Design review: a minibinder against an ArsC/Spx/MgsR family protein

The target is an ArsC/Spx/MgsR family protein from Maridesulfovibrio sp., possibly one domain of it: MDFTIRHIVKETPTKDEFLAWQKIAGVDKKKFVNTNGKKYKDMGLKETIDAMSDAELFELISADGMLVKRPILVNDDFVLIGFKLKEWEERF
The starting binder is an 87-residue minibinder: NNLNMKFKLYIGPAPGEGTEEDLKAQISLSTIQSLIKSGGKLTEEELKKAMKKIMSEPEVKKLFKKVSFDKTLKVAKKFLKKINKKQ

Here is the predicted structure of the unmutated complex.
């Protein structure tokens, strides 16, 4: 087992990485967004996010890792977004 | 062949509204990686030592402010058991 640690703000995922991960995980674009964060609330993003394309949203959050949900665990077969102990235990 | 899997783990500052589970997971996984990277034994006692060290560091305190040691250790122990079984 080999982990590479990335800091979500210093090494924010790219738009293309989010698009690839979304395909692997089969989830809505909003799963990648830190909706509990101050930045999300201050921008009023809740009011505009549904009108954005997936690519537009991923471009936005790739520019500001404070908007990105964490932790994220990624490999070729699956992506886990946010922490739910049962889901993370099943992957180890 | 889980031993050959490569993972990317993204962690980061608590947003102030993040769940305690998210913070515990981030610290637990960072602690285990630190222990593996240092060549330490994957035992519960070494996990406790590594977690105390990590949670006392200023950068970690800044990132994960209000995290209970005992509850985080419980999460870390579950991951440790899974890792030890697969070896």
């Amino acid at each position: 087992m080999d982990f590479t640690i990335r800091h979500i703000v210093k090494e924010t995922p790219t738009k293309d990485e989010f698009l690839a991960w979304q395909k692997i995980a089969g989830v809505d674009k909003k799963k990648f967004v830190n909706t509990n964060g101050k930045k999300y609330k201050d921008m009023g993003l809740k009011e505009t996010i549904d009108a954005m394309s997936d690519a537009e949203l991923f471009e936005l959050i790739s520019a500001d890792g404070m908007l990105v949900k964490r932790p994220i665990l990624v490999n070729d077969d699956f992506v886990l977004i946010g922490f739910k102990l049962k889901e993370w235990e099943e992957r180890f | 062949n889980n031993l050959n899997m490569k993972f990317k783990l993204y962690i980061g500052p608590a947003p102030g509204e993040g769940t305690e589970e998210d913070l515990k997971a981030q610290i637990s996984l960072s602690t285990i990686q630190s222990l593996i990277k240092s060549g330490g034994k994957l035992t519960e006692e070494e996990l406790k030592k590594a977690m105390k060290k990590i949670m006392s560091e200023p950068e970690v305190k800044k990132l994960f402010k209000k995290v209970s040691f005992d509850k985080t250790l419980k999460v870390a122990k579950k991951f440790l058991k899974k890792i030890n079984k697969k070896q």

The target site combines two strand segments, D2 to H7 and I72 to N75, with a helix near the C-terminus that carries L85, W88 and E89. F83 and F92 add aromatic surface beside that helix. Much of the site is greasy, but charges are scattered through it: R6, K69 and R70 are basic, while D2, E17, D77 and E89 are acidic. The structures and binding effects described here are all computed estimates, and none has been tested at the bench. The first reference was the starting binder, whose modelled placement on the target was not reliable.

Trial 1: if M5→F, F7→M and L9→N were introduced into the binder, binding to the target was predicted to weaken. M5 lies in the N-terminal loop, F7 and L9 in the first strand. Neither the reference nor the variant had a dependable pose, so no contacts explain the result. The reference stayed as it was.

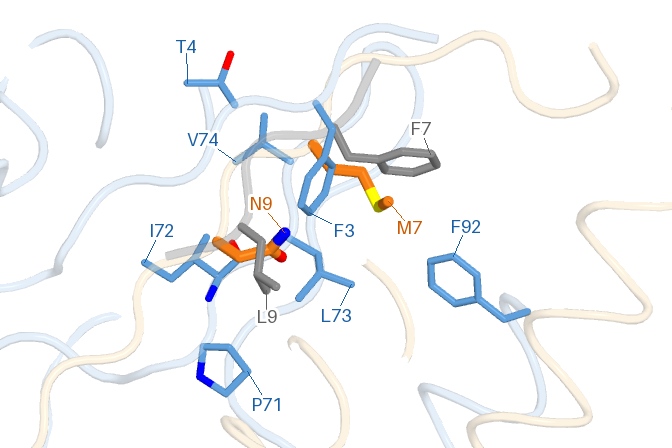
Close-up of F7→M and L9→N, with the old side chains gray, the new ones orange and target residues, including F3, L73 and F92, blue. Only one of the repeated predictions is pictured each time, with dashes for its possible hydrogen bonds; some don't hold up in repeat predictions, and the text doesn't count them.

Trial 2: here is the takeaway for M5→Q, Q33→A and K86→R: predicted binding improved. A dependable pose now appeared. A33, in the first helix, lay against the target's W88 and F92, while Q5 lightly touched D2 and R86, in the last helix, lightly touched E89. A small nonpolar alanine plausibly suits that aromatic surface better than glutamine, but the three changes were not separated. All three entered the reference.

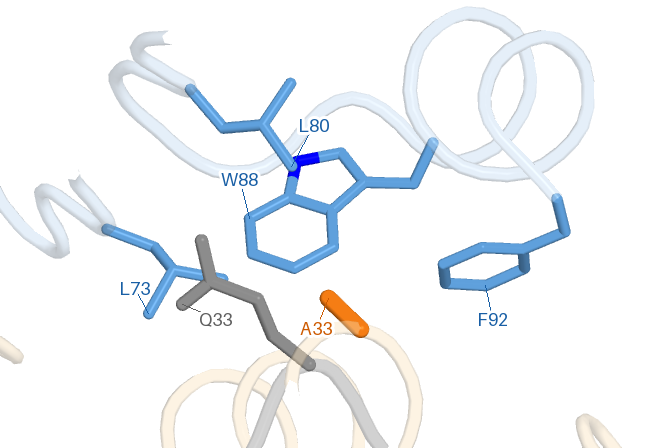
Close-up of Q33→A, with the target's L73, L80, W88 and F92.

Trial 3: Y10→V and K37→F in the binder — predicted to weaken binding to the target by a wide margin. In the reference, strand residue Y10 nestled among the target's R6, I8, P13, W21 and I72 and paired with I72 through the backbone. K37, in the first helix, lay against F78. The variant had no dependable pose. Valine is much smaller than tyrosine and has no ring, which may have left that pocket underfilled. The reference was kept.

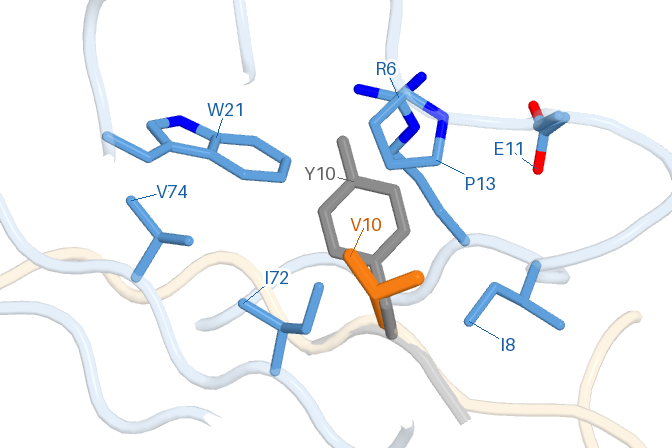
Close-up of Y10→V, with target residues including R6, P13, W21 and I72.

Trial 4: if L9→M and L29→N were introduced into the binder, binding to the target was predicted to weaken greatly. L9 had paired by backbone with the target's T4 and R6 and rested on I5 and L73; L29, in the first helix, had covered F83 and W88. The pose became unreliable. Polar asparagine is probably a poor match for the greasy surface under L29, though the share of each change is unknown. Neither was kept.

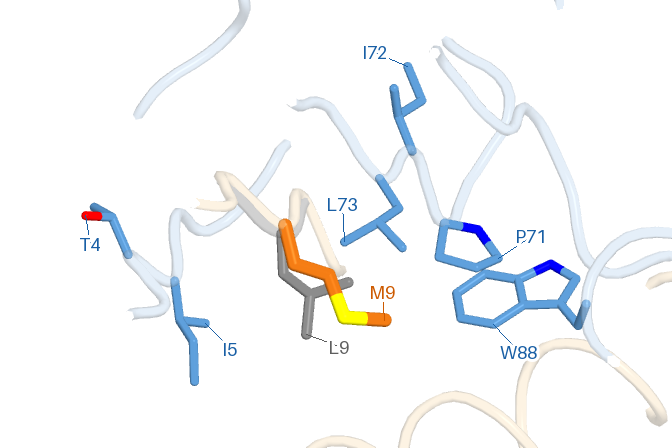
Close-up of L9→M, with target residues including T4, I5, L73 and W88.

Trial 5: the takeaway for K6→L and E57→K: predicted binding deteriorated sharply. K6, in the first strand, had made light contact with the target's D2, V74 and N75, and E57, in a loop, had rested on I5. Again the dependable pose was lost. Leucine removes a positive charge near acidic D2, which may have contributed. The reference did not change.

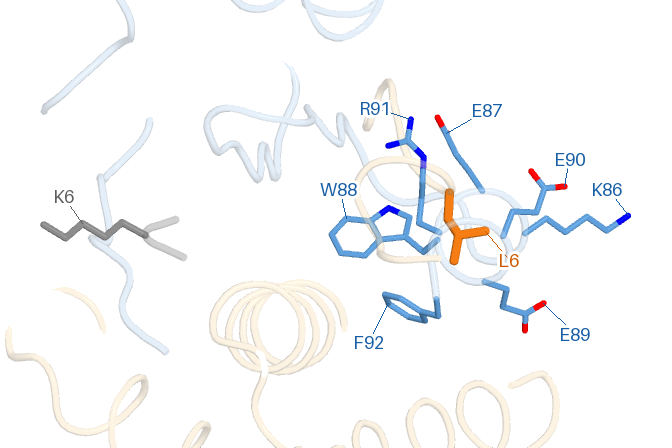
Close-up of K6→L, with target residues including W88, E89 and F92.

Trial 6: L9→Y and E57→I in the binder — expected to weaken binding to the target by a large amount. The reference contacts were those already described: L9 with T4, R6, I5 and L73, and E57 with I5. None could be placed with confidence in the variant. Tyrosine's bulk may be too much at position 9, but E57 changed as well. The reference stood.

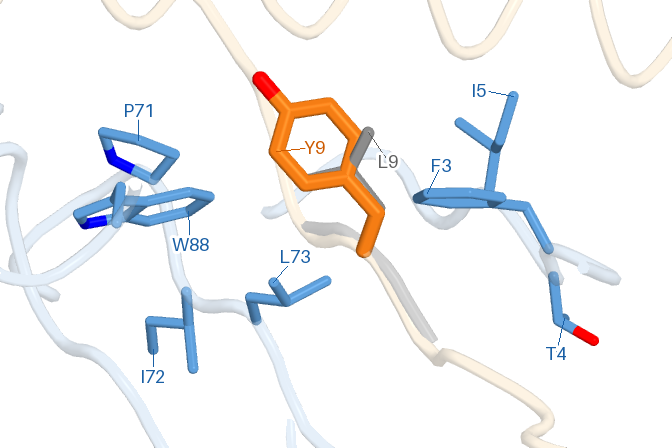
Close-up of L9→Y, with target residues including F3, I5, L73 and W88.

Trial 7: if K6→G and S30→N were introduced into the binder, binding to the target was predicted to weaken severely. K6 had touched D2, V74 and N75 lightly; S30, in the first helix, had only grazed P71, L73 and W88. No dependable pose survived. Glycine has no side chain to replace lysine's reach or charge, a possible reason. Both replacements were dropped.

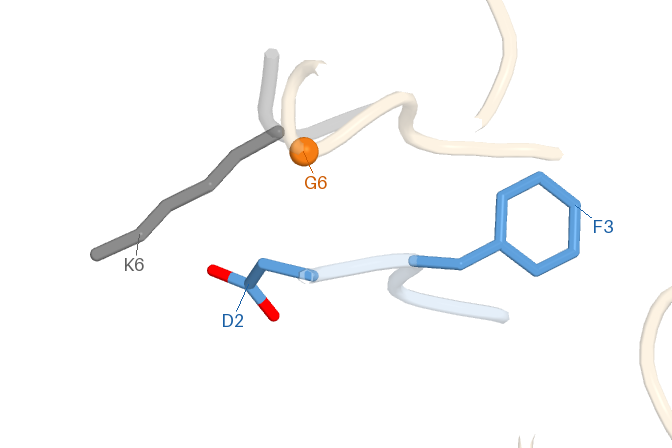
Close-up of K6→G, with the target's D2 and F3.

Trial 8: the takeaway for K8→T and E21→R: predicted binding improved. K8, in the first strand, had formed a salt bridge with the target's E17 but also sat near R6, a like charge. T8 gave up the salt bridge, kept the backbone pairing with V74 and lay against T4. Relief from repulsion by R6 may have outweighed the lost salt bridge. Position 21, in the first helix, had no steady contact before or after. The pose shifted, and A33 lost W88 and F92. Both replacements were carried forward.

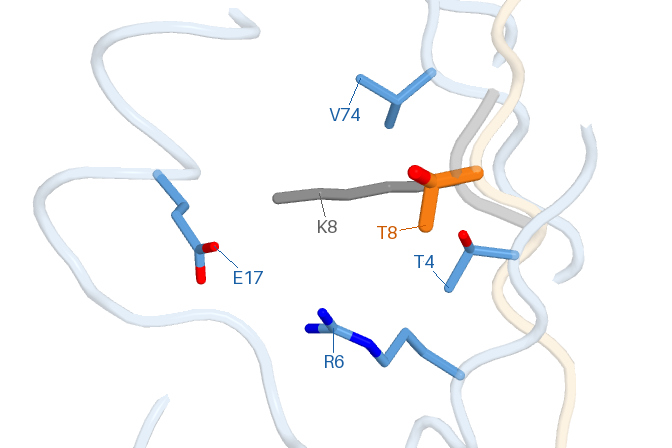
Close-up of K8→T, with the target's T4, R6, E17 and V74.

Trial 9: N4→D and I36→H in the binder — predicted to strengthen binding to the target. In the N-terminal loop, D4 gained a light touch on M1. In the first helix, residue 36 moved from M1 and F3 to F92, where histidine's aromatic ring may suit the phenylalanine. The whole pose shifted too, with L9 regaining I5 and L29 reaching L85, so the credit is shared. Both replacements joined the reference.

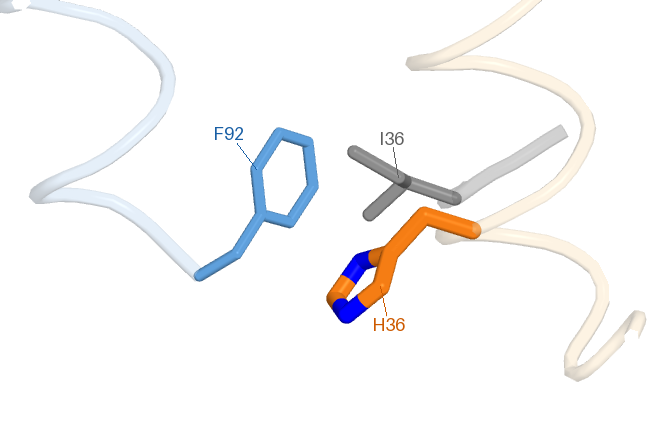
Close-up of I36→H, with the target's F92.

Trial 10: if F7→Y, R21→P and K78→F were introduced into the binder, binding to the target was predicted to improve. Y7 kept its backbone pairing with D2 and T4 and its contact with F3, L73 and N75, lost M1, and added the target's F78 and F92. P21 met F83. In the last helix, K78 had touched nothing steadily, whereas its phenylalanine replacement reached F83, L85, W88, E89 and F92. A large aromatic side chain plausibly suits that cluster, though the pose shifted and three changes came together. All were kept.

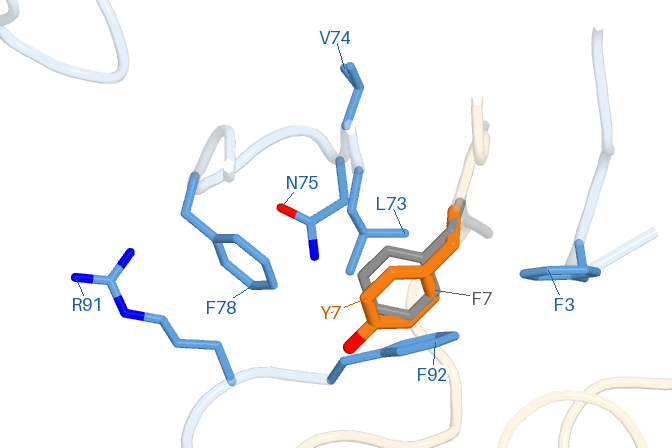
Close-up of F7→Y, with target residues including F3, L73, F78 and F92.

Trial 11: the takeaway for L9→A and F79→I: predicted binding improved by a large margin. A9 kept its backbone pairing with T4 and R6 and its contact with F3, but gave up L73 and W88. I79, in the last helix, kept W88 and F92 and let go of F83. Side-chain contacts were therefore lost at both positions; smaller side chains may have eased crowding, though the contacts do not prove it. Both replacements entered the reference.

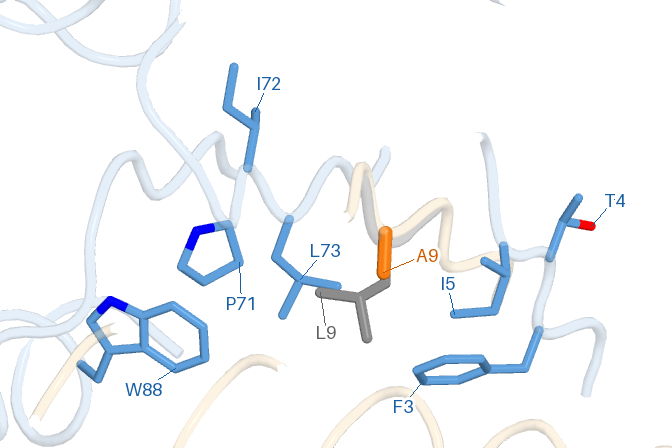
Close-up of L9→A, with target residues including F3, T4, L73 and W88.

Trial 12: D4→N and I11→V in the binder — predicted to leave binding to the target about as it was. D4 no longer had a steady contact, and N4 found none. V11, in the first strand, kept everything I11 had: I5 beneath the side chain and backbone pairing with R6 and I8. Valine is only slightly smaller, which fits the result. The reference was retained.

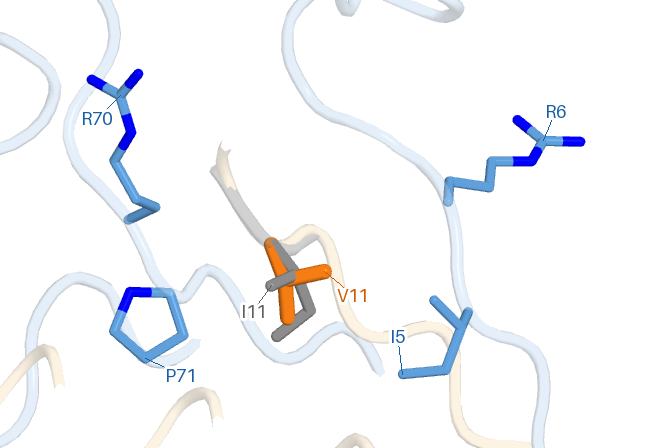
Close-up of I11→V, with the target's I5, R6, R70 and P71.

Trial 13: if Q26→L and F78→I were introduced into the binder, binding to the target was predicted to weaken greatly. Q26, in the first helix, had rested on R70 and P71, and the binder's F78 on F83, L85, W88 and E89. Both positions lost all steady contact, as did some of the strand's contacts. Isoleucine lacks the aromatic ring that faced this cluster, a likely factor, but Q26 changed too. The reference stayed.

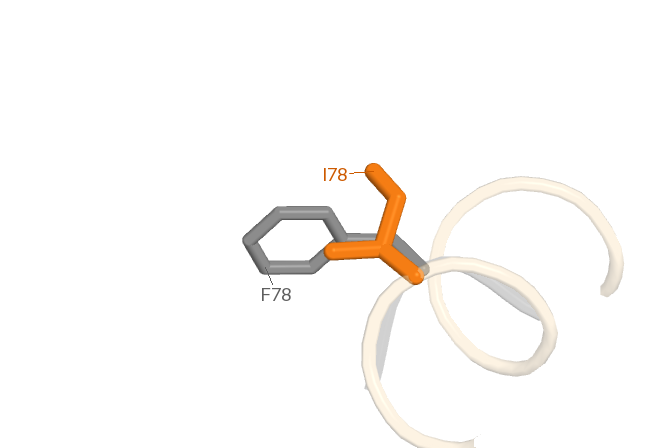
Close-up of F78→I, with no target residue near enough to be drawn.

Trial 14: the takeaway for L3→S, T8→V and I11→V: predicted binding held steady. S3, in the N-terminal loop, gained backbone pairing with M1, while V8 and V11 kept the contacts of the residues they replaced. That preserved strand pairing probably explains the small effect. None of the three was adopted.

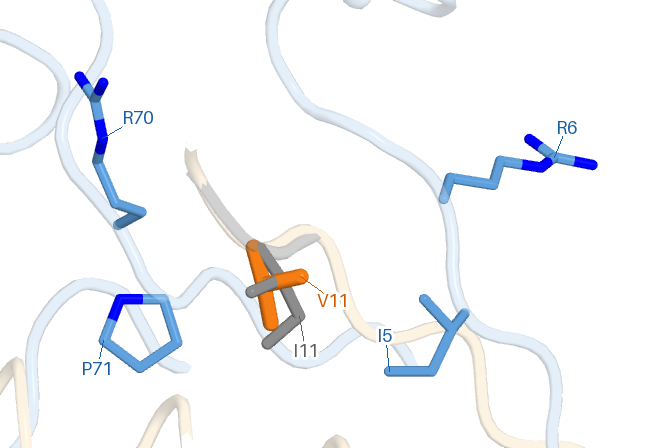
Close-up of I11→V in this variant, with the target's I5, R6, R70 and P71.

Trial 15: T8→V and D22→N in the binder — predicted to leave binding to the target much the same. V8 again matched T8. In the first helix, uncharged N22 lost the salt bridge with K69 but kept R70, P71 and a side-chain hydrogen bond to the backbone of F83. Those remaining contacts may be enough there. The reference did not change.

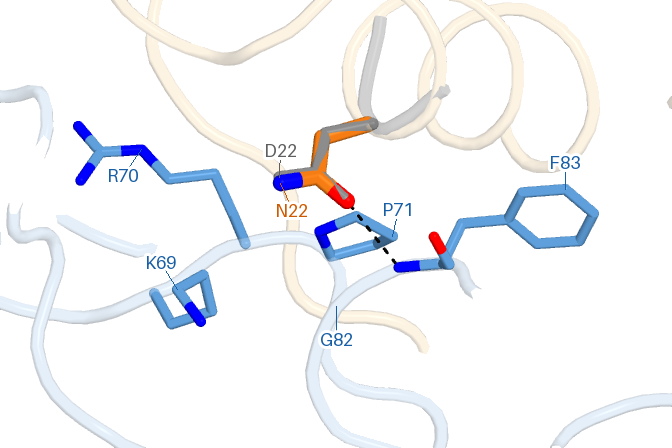
Close-up of D22→N, with target residues including K69, R70, P71 and F83.

Trial 16: if Q26→A and F78→M were introduced into the binder, binding to the target was predicted to weaken by a wide margin. Both positions again lost their steady contacts, with R70 and P71 on one side and the F83, L85, W88 and E89 cluster on the other. Methionine is greasy but not aromatic, which may matter at 78; alanine is too short to replace glutamine's reach. The two effects cannot be separated. The reference was kept.

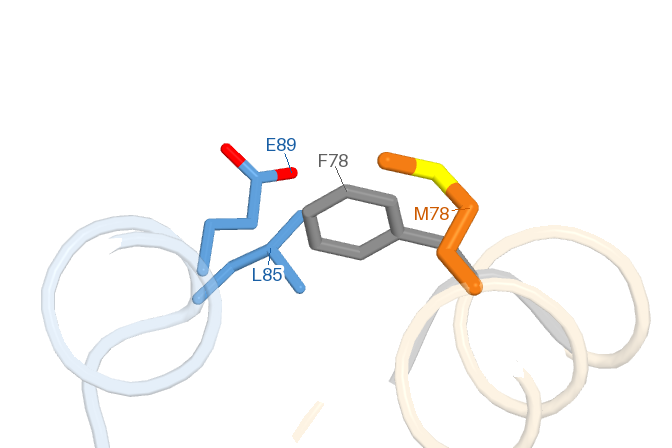
Close-up of F78→M, with the target's L85 and E89.

The best design overall was the one from trial 11, predicted to bind far better than the starting binder and with a confident modelled interface: NNLDQKYTAYIGPAPGEGTEPDLKAQISLSTIASLHKSGGKLTEEELKKAMKKIMSEPEVKKLFKKVSFDKTLKVAKFILKKINKRQ

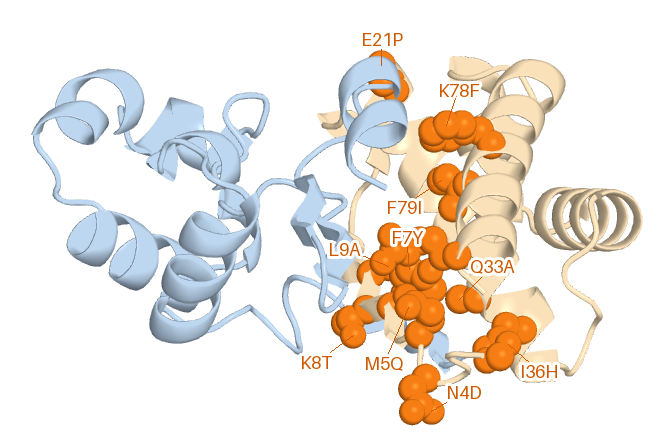
The whole final complex, with the target pale blue, the binder pale orange and the side chains that differ from the start shown as orange spheres.

The predictions favor a binder whose first strand pairs by backbone with both target strand segments. Positions 7, 9 and 11 meet D2 through I8, while 6, 8 and 10 meet I72 through N75. Within that strand, position 10 appears to want a tyrosine, and position 7 an aromatic side chain. Position 9 did best with small alanine; methionine, tyrosine and asparagine all fared worse there, always alongside other changes. Lysine is the safer choice at 6, since leucine and glycine both came with large predicted losses. Position 8 accepts threonine or valine, and a positive charge near R6 is best avoided. Position 11 accepts isoleucine or valine.

On the helices, the predictions favor phenylalanine at 78 against F83, L85, W88 and E89, and glutamine at 26 over R70 and P71. Isoleucine or methionine at 78 should be avoided, with the caution that Q26 changed both times. Small, greasy A33 and greasy L29 suit their surroundings, and R86 now forms a salt bridge with D77. The charge at D22 looks dispensable. Further changes look safest at 3, 4, 8 and 11, where the replacements tried on the final design cost little.